The starting design is an antibody Fv directed at CutA1, a divalent ion tolerance protein from Pterygota (winged insects). Modelling finds no settled position for it on the target. All structures and binding effects here are computed, not measured in experiments.

Target sequence: MEYEPGTHSVAYVTAPNDETAKKIARGLVENKLAACVNIIPQITSIYEWKDKIEEDSEVLMMIKTRTSIIEELTKYVRENHPYEVCEVITLPIQSGNPPYLKWLGEAVKEKN

Starting design: VH: EVKLQESGGGLVQPGGSLKLSCATSGFGLQKVPDYWVRQTPEKRLEWVAYINSNGRETYYPDTVKGRFTISRDNAKNTLYLQMSRLKSEDTAMYYCAREILLTYKVYWGQGTTVTVSS VL: DIVLTQSPSSLSASLGDTITITCHASQNVNIFVSWYQQKPGNIPKLLIYKASNLQTGVPSRFSGSGSGTGFTLTISSLQPEDIATYYCQQDYGNSLTFGGGTKLEIK

A model of the two together, with the target as the first chain:
């Protein structure tokens, strides 16, 4: 079975803490909007805000899913995220281990 | 939506202390600075404390510096104002305020009244 | 501290008039000035943010302009519900300072 580049995507979402990240991650997997969510603790977010450099401690979610479901995944994250304007950005998966990519596709629901 | 709820106000004698709390209902604190603001009986709006997003930087106007301490507990989604050596001039409605990142808006609570009188 | 000097301190105008309120900052605040309306017995309500952006639900007869040190709030076609005190506010620095307020009355 040959994988077509971009059929799956990685989504990155930041969260304020581990508890929030786990809650969202469980919901994504339970609703078949993601196959797997890796939670990366203790990240530092550095950005400019009103001409000043801000620095925050956060958690990063690395979400593996179908590219076709990204719109619904983004909606779920927005509705369940504590930030008014949360970040959800995605990167296409170019390639990977074939049995893993096959499982990824099977674990995520299809777009209606 | 984000709701800010202040508590801890009341009547206190000059020289007394109070600790105000501000809780966010159903949501965590945003990733931007938080403030305490007061409105005096003369209707002047005055900032009284600033704390940045990670809690490491705090600033105060000279009128309260050394007497007021702002702090935040991001795990509990709570902002605090410790007020000490209160004066009659500190009588005001105290509001917590926070920015919402990427919107450039400041959201206010409903306020808690502090009255300093003998 | 960044000092905001707001003028006038009070203003009396007729229904349907257009009025302006000015706010001068003691140092550059870029575009980070907001305008608030406070009616008696209520908390301040956001009207304008980032100098010129209208808050959702605020009538289009309110507008703001300016950058750097000079800012204005304009209210056109004054209505009876516009009786309030208006404040400018900056949040550019590590402080959140306010103008002294403008009390608007309609005669």
């Amino acid at each position: 079975m040959e994988y077509e580049p971009g059929t799956h995507s990685v989504a990155y979402v930041t969260a304020p803490n581990d508890e929030t990240a786990k809650k969202i991650a469980r919901g994504l997997v339970e609703n078949k909007l993601a196959a797997c969510v890796n939670i990366i603790p203790q990240i530092t977010s550095i950005y400019e805000w009103k001409d000043k450099i801000e620095e925050d401690s956060e958690v990063l979610m690395m979400i593996k899913t179908r590219t076709s479901i990204i719109e619904e995944l983004t909606k779920y994250v927005r509705e369940n995220h504590p930030y008014e304007v949360c970040e959800v950005i995605t990167l296409p998966i170019q390639s990977g281990n074939p049995p893993y990519l096959k499982w990824l596709g099977e674990a995520v629901k299809e777009k209606n | 939506e984000v709701k800010l709820q202040e508590s801890g106000g009341g009547l206190v004698q000059p020289g007394g202390s109070l600790k105000l709390s501000c809780a966010t209902s159903g949501f965590g604190l945003q990733k931007v600075p938080d403030y305490w603001v007061r409105q005096t009986p003369e209707k002047r709006l005055e900032w009284v404390a600033y704390i940045n997003s990670n809690g490491r930087e705090t600033y105060y106007p000279d009128t309260v510096k050394g007497r007021f301490t702002i702090s935040r507990d991001n795990a509990k989604n709570t902002l605090y104002l410790q007020m000490s050596r209160l004066k009659s001039e500190d009588t005001a409605m105290y509001y917590c305020a926070r920015e919402i990142l990427l919107t450039y808006k400041v959201y206010w609570g409903q306020g808690t009244t502090v009255t300093v009188s003998s | 501290d960044i000092v905001l000097t707001q003028s006038p301190s009070s203003l009396s105008a007729s229904l349907g008039d257009t009025i302006t309120i000015t706010c001068h900052a003691s140092q550059n605040v870029n575009i980070f000035v907001s305008w608030y309306q406070q009616k008696p017995g209520n908390i301040p309500k956001l009207l304008i943010y980032k100098a010129s952006n209208l808050q959702t639900g605020v009538p289009s007869r309110f507008s703001g302009s300016g950058s750097g040190t000079g800012f204005t709030l304009t209210i056109s076609s004054l209505q009876p519900e516009d009786i309030a005190t208006y404040y400018c506010q900056q949040d550019y620095g590590n402080s959140l300072t306010f103008g002294g307020g403008t009390k608007l009355e309609i005669k």

Numbering runs sequentially along each chain. Antibody residues are marked HC (heavy chain) or LC (light chain), and unmarked residues belong to the target. Each round mutates the reference, the best design so far, which is replaced only when a variant ranks higher.

## Round 1: LC 92

The mutation is LC Y92→R in CDR-L3, where the tyrosine has no reliable contacts to assign. It is predicted to improve binding, and the variant becomes the reference. The arginine lies against target D51 and forms a salt bridge with it. Pairing with this loop carboxylate probably helps fix the antibody in place.

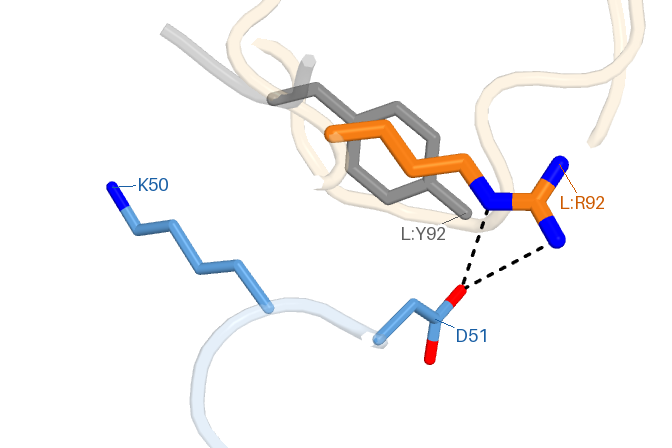
LC Y92→R near target K50 and D51, with the old side chain gray, the new one orange and target residues blue. Dashes in these pictures mark polar contacts in a single prediction; the discussion ignores those that don't recur across predictions.

## Round 2: HC 102, LC 92 and 95

HC L102→P replaces a CDR-H3 leucine touching target V85, LC R92→Y removes the partner of D51, and LC S95→T alters a residue with no consistent contact. The variant ranks far lower and has no dependable pose. Losing the salt bridge and constraining CDR-H3 with proline could both contribute.

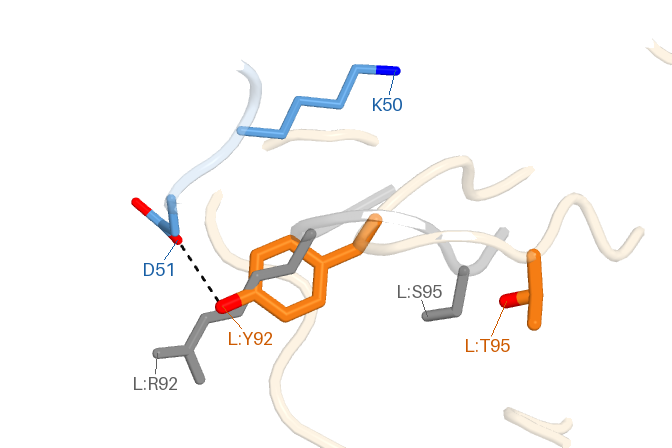
LC R92→Y and LC S95→T, with target K50 and D51.

## Round 3: LC 91

LC D91→I changes a CDR-L3 aspartate that rests against target K50 in a salt bridge. The mutation is predicted to be deleterious. The pose becomes uncertain, plausibly because isoleucine cannot balance the lysine's charge.

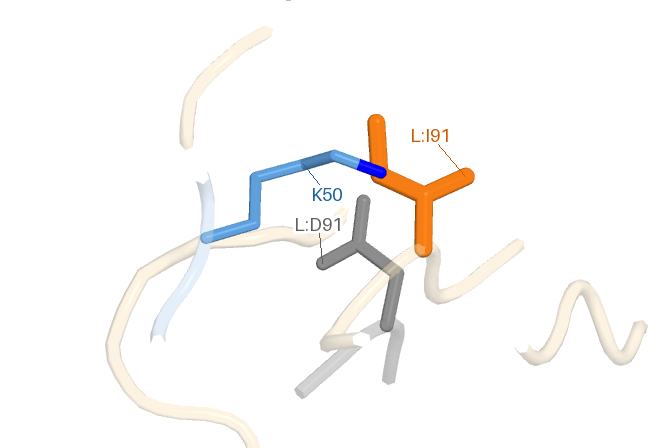
LC D91→I beside target K50.

## Round 4: HC 104

HC Y104→M replaces a CDR-H3 tyrosine lying against target W49 and K50. A weaker binder is expected, and no clear pose emerges. A flat ring may support the tryptophan and the lysine's hydrocarbon stem better than flexible methionine does.

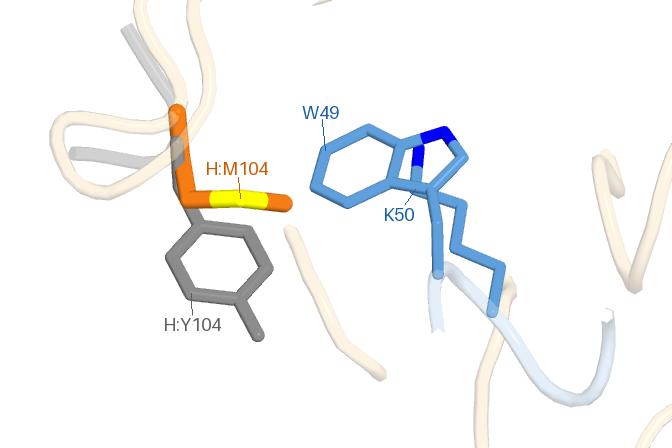
HC Y104→M beside target W49 and K50.

## Round 5: HC 58, LC 92 and 95

HC T58→I in CDR-H2 accompanies LC R92→Y and LC S95→T. Of the old residues, only the arginine has a consistent partner, target D51. The combination ranks lower, with its placement unresolved. The missing salt bridge is again a suspect, though its effect is not isolated.

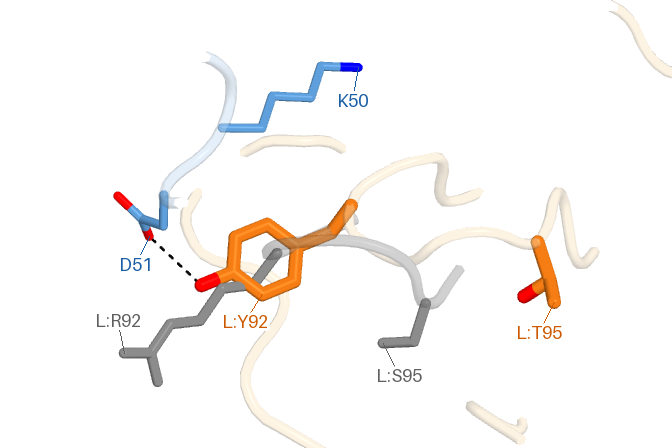
LC R92→Y and LC S95→T near target K50 and D51.

## Round 6: LC 92

LC R92→Q alone exchanges the partner of target D51 for a neutral amide. This is predicted to impair binding, and the pose is again unreliable. Together with round 1, the result suggests that this position needs positive charge, beyond mere polarity.

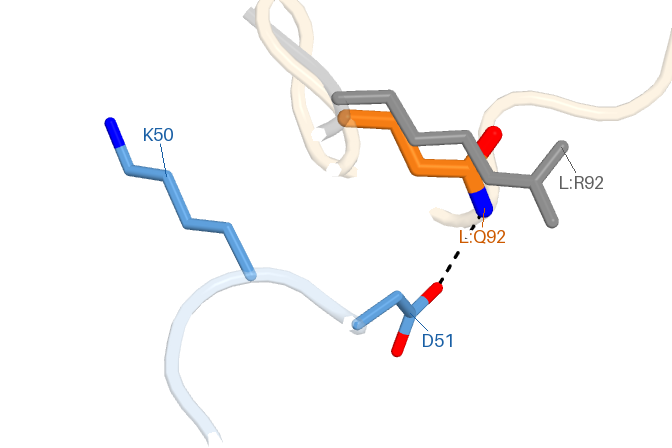
LC R92→Q, with target K50 and D51.

## Round 7: HC 29 and 101, LC 94

HC L29→D changes a CDR-H1 residue with no regular contact. HC L101→I alters a contact with target Y47 and W49, and LC N94→T one with K52. The variant outperforms the reference in silico and replaces it.

HC D29 meets target P16 and P82 and hydrogen-bonds to N17. HC I101 retains W49 but not Y47, and LC T94 retains K52. HC Q30 gains a hydrogen bond to the E84 backbone, while HC F27, HC S53 and HC I100 lose contacts with P82, D56 and E84 respectively. Better anchoring of CDR-H1 may explain the gain, but no single mutation can be credited.

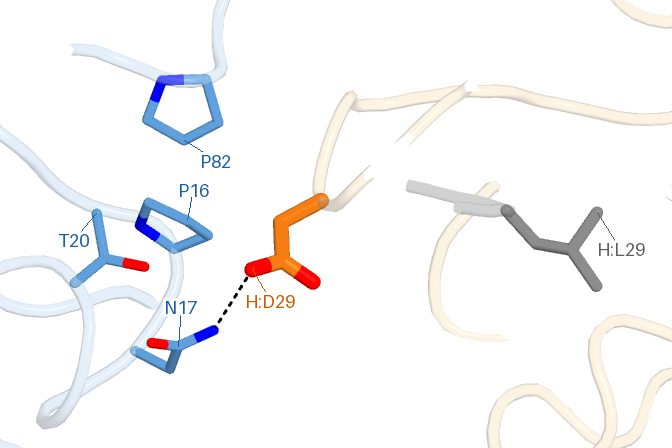
HC L29→D near target P16, N17, T20 and P82, with the old binder laid onto the new pose.

## Round 8: HC 31, 57 and 102

HC K31→L removes a lysine that touches target Y83 and forms salt bridges with D56 and E58. HC E57→Y removes a salt bridge to K52, and HC L102→D replaces a leucine against W49 and V85. Predicted binding is severely impaired, with no settled pose. The set sacrifices charge pairs and brings a carboxylate to a nonpolar patch, either of which could be costly.

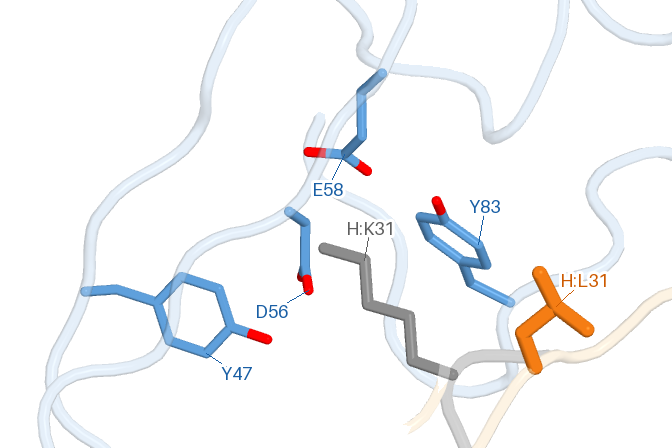
HC K31→L near target Y47, D56, E58 and Y83, with the variant laid onto the earlier design's pose.

## Round 9: HC 30

HC Q30→W replaces the glutamine that touches target Y83 and hydrogen-bonds to the E84 backbone. The variant ranks lower. Tryptophan reaches P16, D56, S57 and E58 and hydrogen-bonds to Y83, but the E84 bond disappears. HC D29 also loses P16 and P82, and HC K31 its packing against D56. The large ring seems to gain contacts at its neighbours' expense.

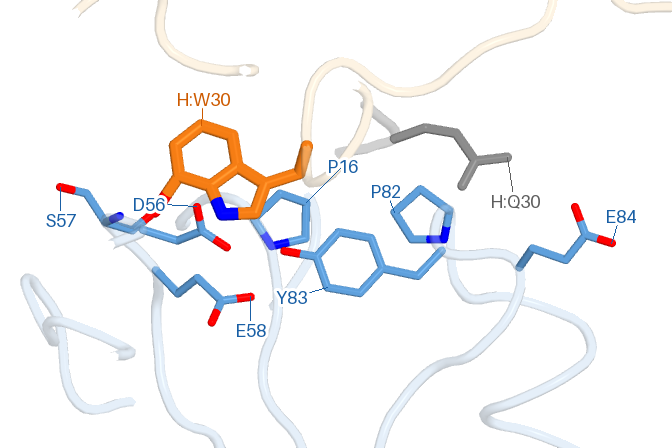
HC Q30→W among target P16, D56, S57, E58, P82, Y83 and E84.

## Round 10: HC 99

HC E99→D shortens a CDR-H3 acid that forms a salt bridge with target K50. The change is predicted to be deleterious. The bridge survives, a hydrogen bond to W49 appears, and HC I101 reaches Y47. However, HC D29 loses P82, HC Y59 loses K52, and LC N30 loses its hydrogen bond to D51. Reaching the lysine with a shorter side chain may shift the whole interface.

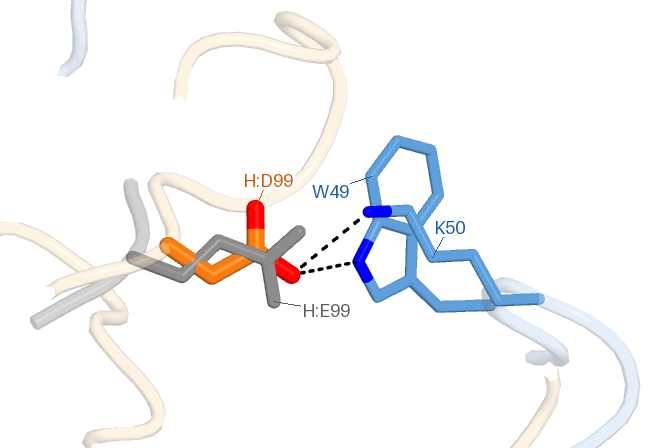
HC E99→D beside target W49 and K50.

## Round 11: LC 91

LC D91→G removes a side chain that is paired with target K50. The design underperforms in silico. Glycine hydrogen-bonds to K50 through its backbone and HC I101 gains Y47, but HC Q30 loses its bond to E84. A backbone hydrogen bond appears to be a poor substitute for the salt bridge.

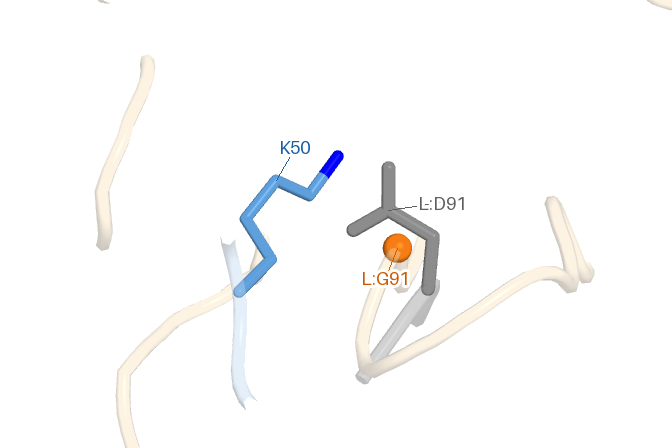
LC D91→G beside target K50.

## Round 12: HC 33

HC P33→E replaces a CDR-H1 proline with no lasting target contact. The variant is expected to be a much stronger binder and becomes the reference. Glutamate hydrogen-bonds to target W49 and adds a salt bridge to K50. In CDR-H2, HC N52 and HC S53 gain hydrogen bonds to E54 and D56 respectively. These gains apparently outweigh having the new carboxylate close to the like-charged E54.

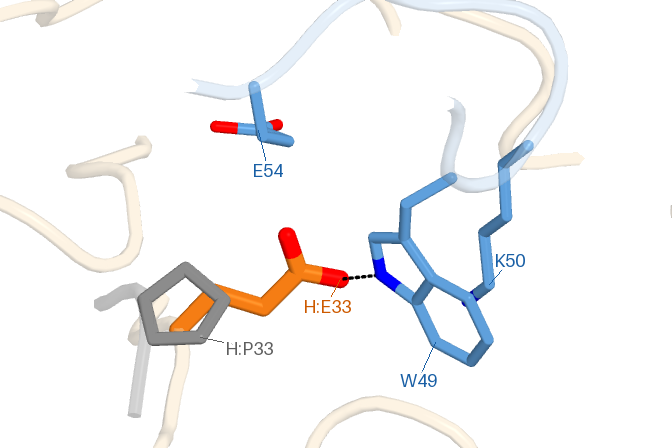
HC P33→E, with target W49, K50 and E54.

## Round 13: HC 103

HC T103→A trims a CDR-H3 residue resting against target E84. The mutation is predicted to be beneficial and joins the reference. Alanine keeps that contact, while HC I100 now touches E84 and HC E99 touches W49. A smaller side chain may let the loop settle closer.

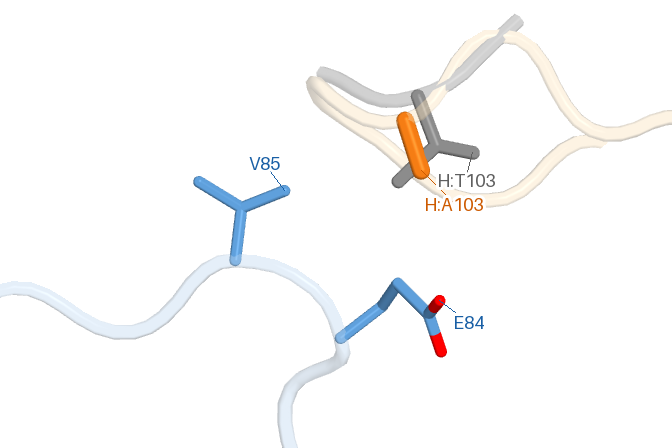
HC T103→A beside target E84 and V85.

## Round 14: HC 103

HC A103→E puts an acid in place of the alanine against target E84. This design ranks much lower. Glutamate hydrogen-bonds to the E84 backbone but sits near its negative side chain. HC Q30 loses Y83 and E84, and HC I100 loses E84. Repulsion and extra bulk are likely causes, and unlike in round 12, no new salt bridge compensates.

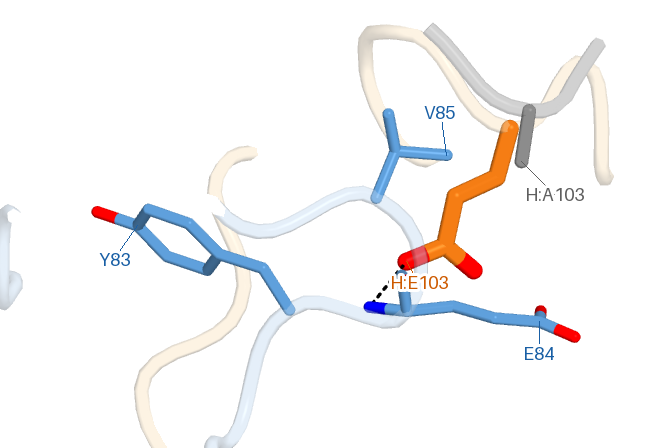
HC A103→E near target Y83, E84 and V85.

## Round 15: HC 29 and 103, LC 92

HC D29→G removes the side chain meeting target P16, N17 and P82. HC A103→T restores threonine beside E84, and LC R92→Y replaces the partner of D51. A far weaker binder is expected.

Glycine only grazes the target, threonine still touches E84, and tyrosine meets D51 without a salt bridge. Among other shifts, HC R56 gains a bridge to E55 while HC E57 loses its bridge to K52. Undoing the gains of rounds 1 and 13 probably contributes, leaving the cost of glycine unclear.

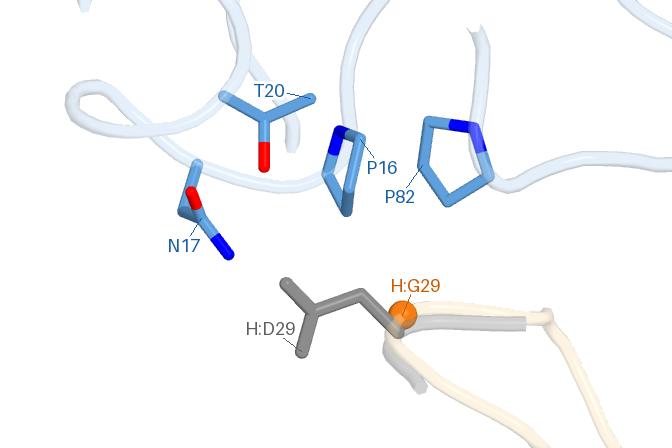
HC D29→G near target P16, N17, T20 and P82.

## Round 16: HC 102, LC 91 and 92

HC L102→E changes the leucine against target W49 and V85, while LC D91→G and LC R92→W replace the partners of K50 and D51. The variant badly underperforms in silico. Glutamate and tryptophan keep the old packing partners, but glycine hardly reaches K50, and both salt bridges vanish. HC E57, LC N30 and LC F32 also lose contacts, though HC Y50 gains a hydrogen bond to E54. Packing alone seems unable to replace the charge pairs.

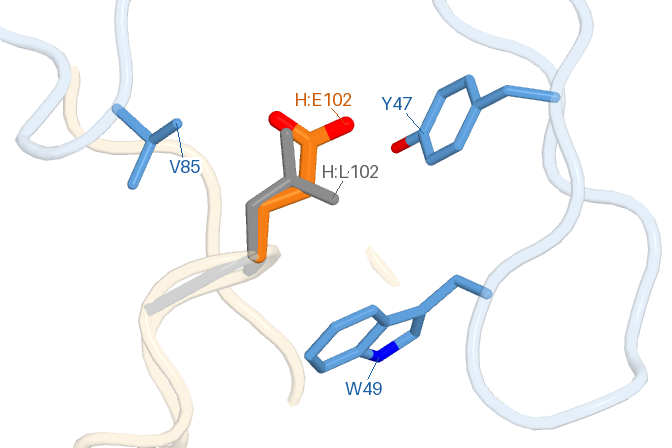
HC L102→E near target Y47, W49 and V85.

## Round 17: LC 91

LC D91→E lengthens the acid paired with target K50. It is predicted to be neutral, so the reference keeps aspartate. Glutamate preserves both the packing and the salt bridge. Set against isoleucine and glycine, this suggests that charge matters more here than exact length.

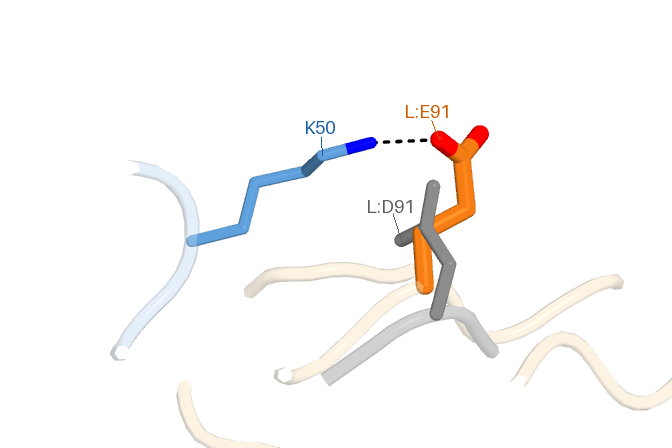
LC D91→E beside target K50.

## The final design and what the target wants

The best design is the reference from round 13, carrying HC L29→D, HC P33→E, HC L101→I, HC T103→A, LC Y92→R and LC N94→T. It ranks far above the start, and its interface is modelled with confidence.

Final design: VH: EVKLQESGGGLVQPGGSLKLSCATSGFGDQKVEDYWVRQTPEKRLEWVAYINSNGRETYYPDTVKGRFTISRDNAKNTLYLQMSRLKSEDTAMYYCAREIILAYKVYWGQGTTVTVSS VL: DIVLTQSPSSLSASLGDTITITCHASQNVNIFVSWYQQKPGNIPKLLIYKASNLQTGVPSRFSGSGSGTGFTLTISSLQPEDIATYYCQQDRGTSLTFGGGTKLEIK

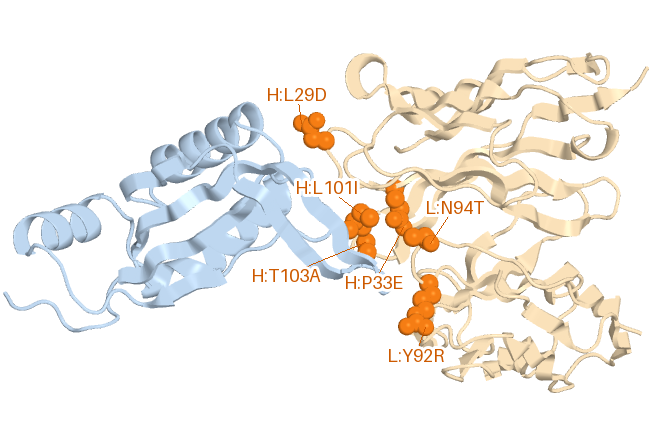
The final complex, with the target pale blue, the binder pale orange and side chains that differ from the start as orange spheres.

The predictions favor matching charges around the target's K50–D51 loop. K50 takes acids at HC 33, HC 99 and LC 91, with glutamate preferred at HC 99 and either acid accepted at LC 91. D51 is best served by arginine at LC 92. The modelled salt bridges from HC K31 to D56 and E58, HC E57 to K52, and HC K105 to E84 extend the pattern, though none is tested alone.

Around target W49, the favored designs place aromatic HC Y104 and aliphatic HC I101 and HC L102, the last also covering V85. Near P82–E84, they use glutamine at HC 30 and a small, uncharged residue at HC 103, with HC D29 reaching N17.

The predictions argue against neutralizing the partners of K50 and D51, placing an acid against E84, or adding a large ring at HC 30. New contacts can cost more than they bring when they disturb neighbouring ones.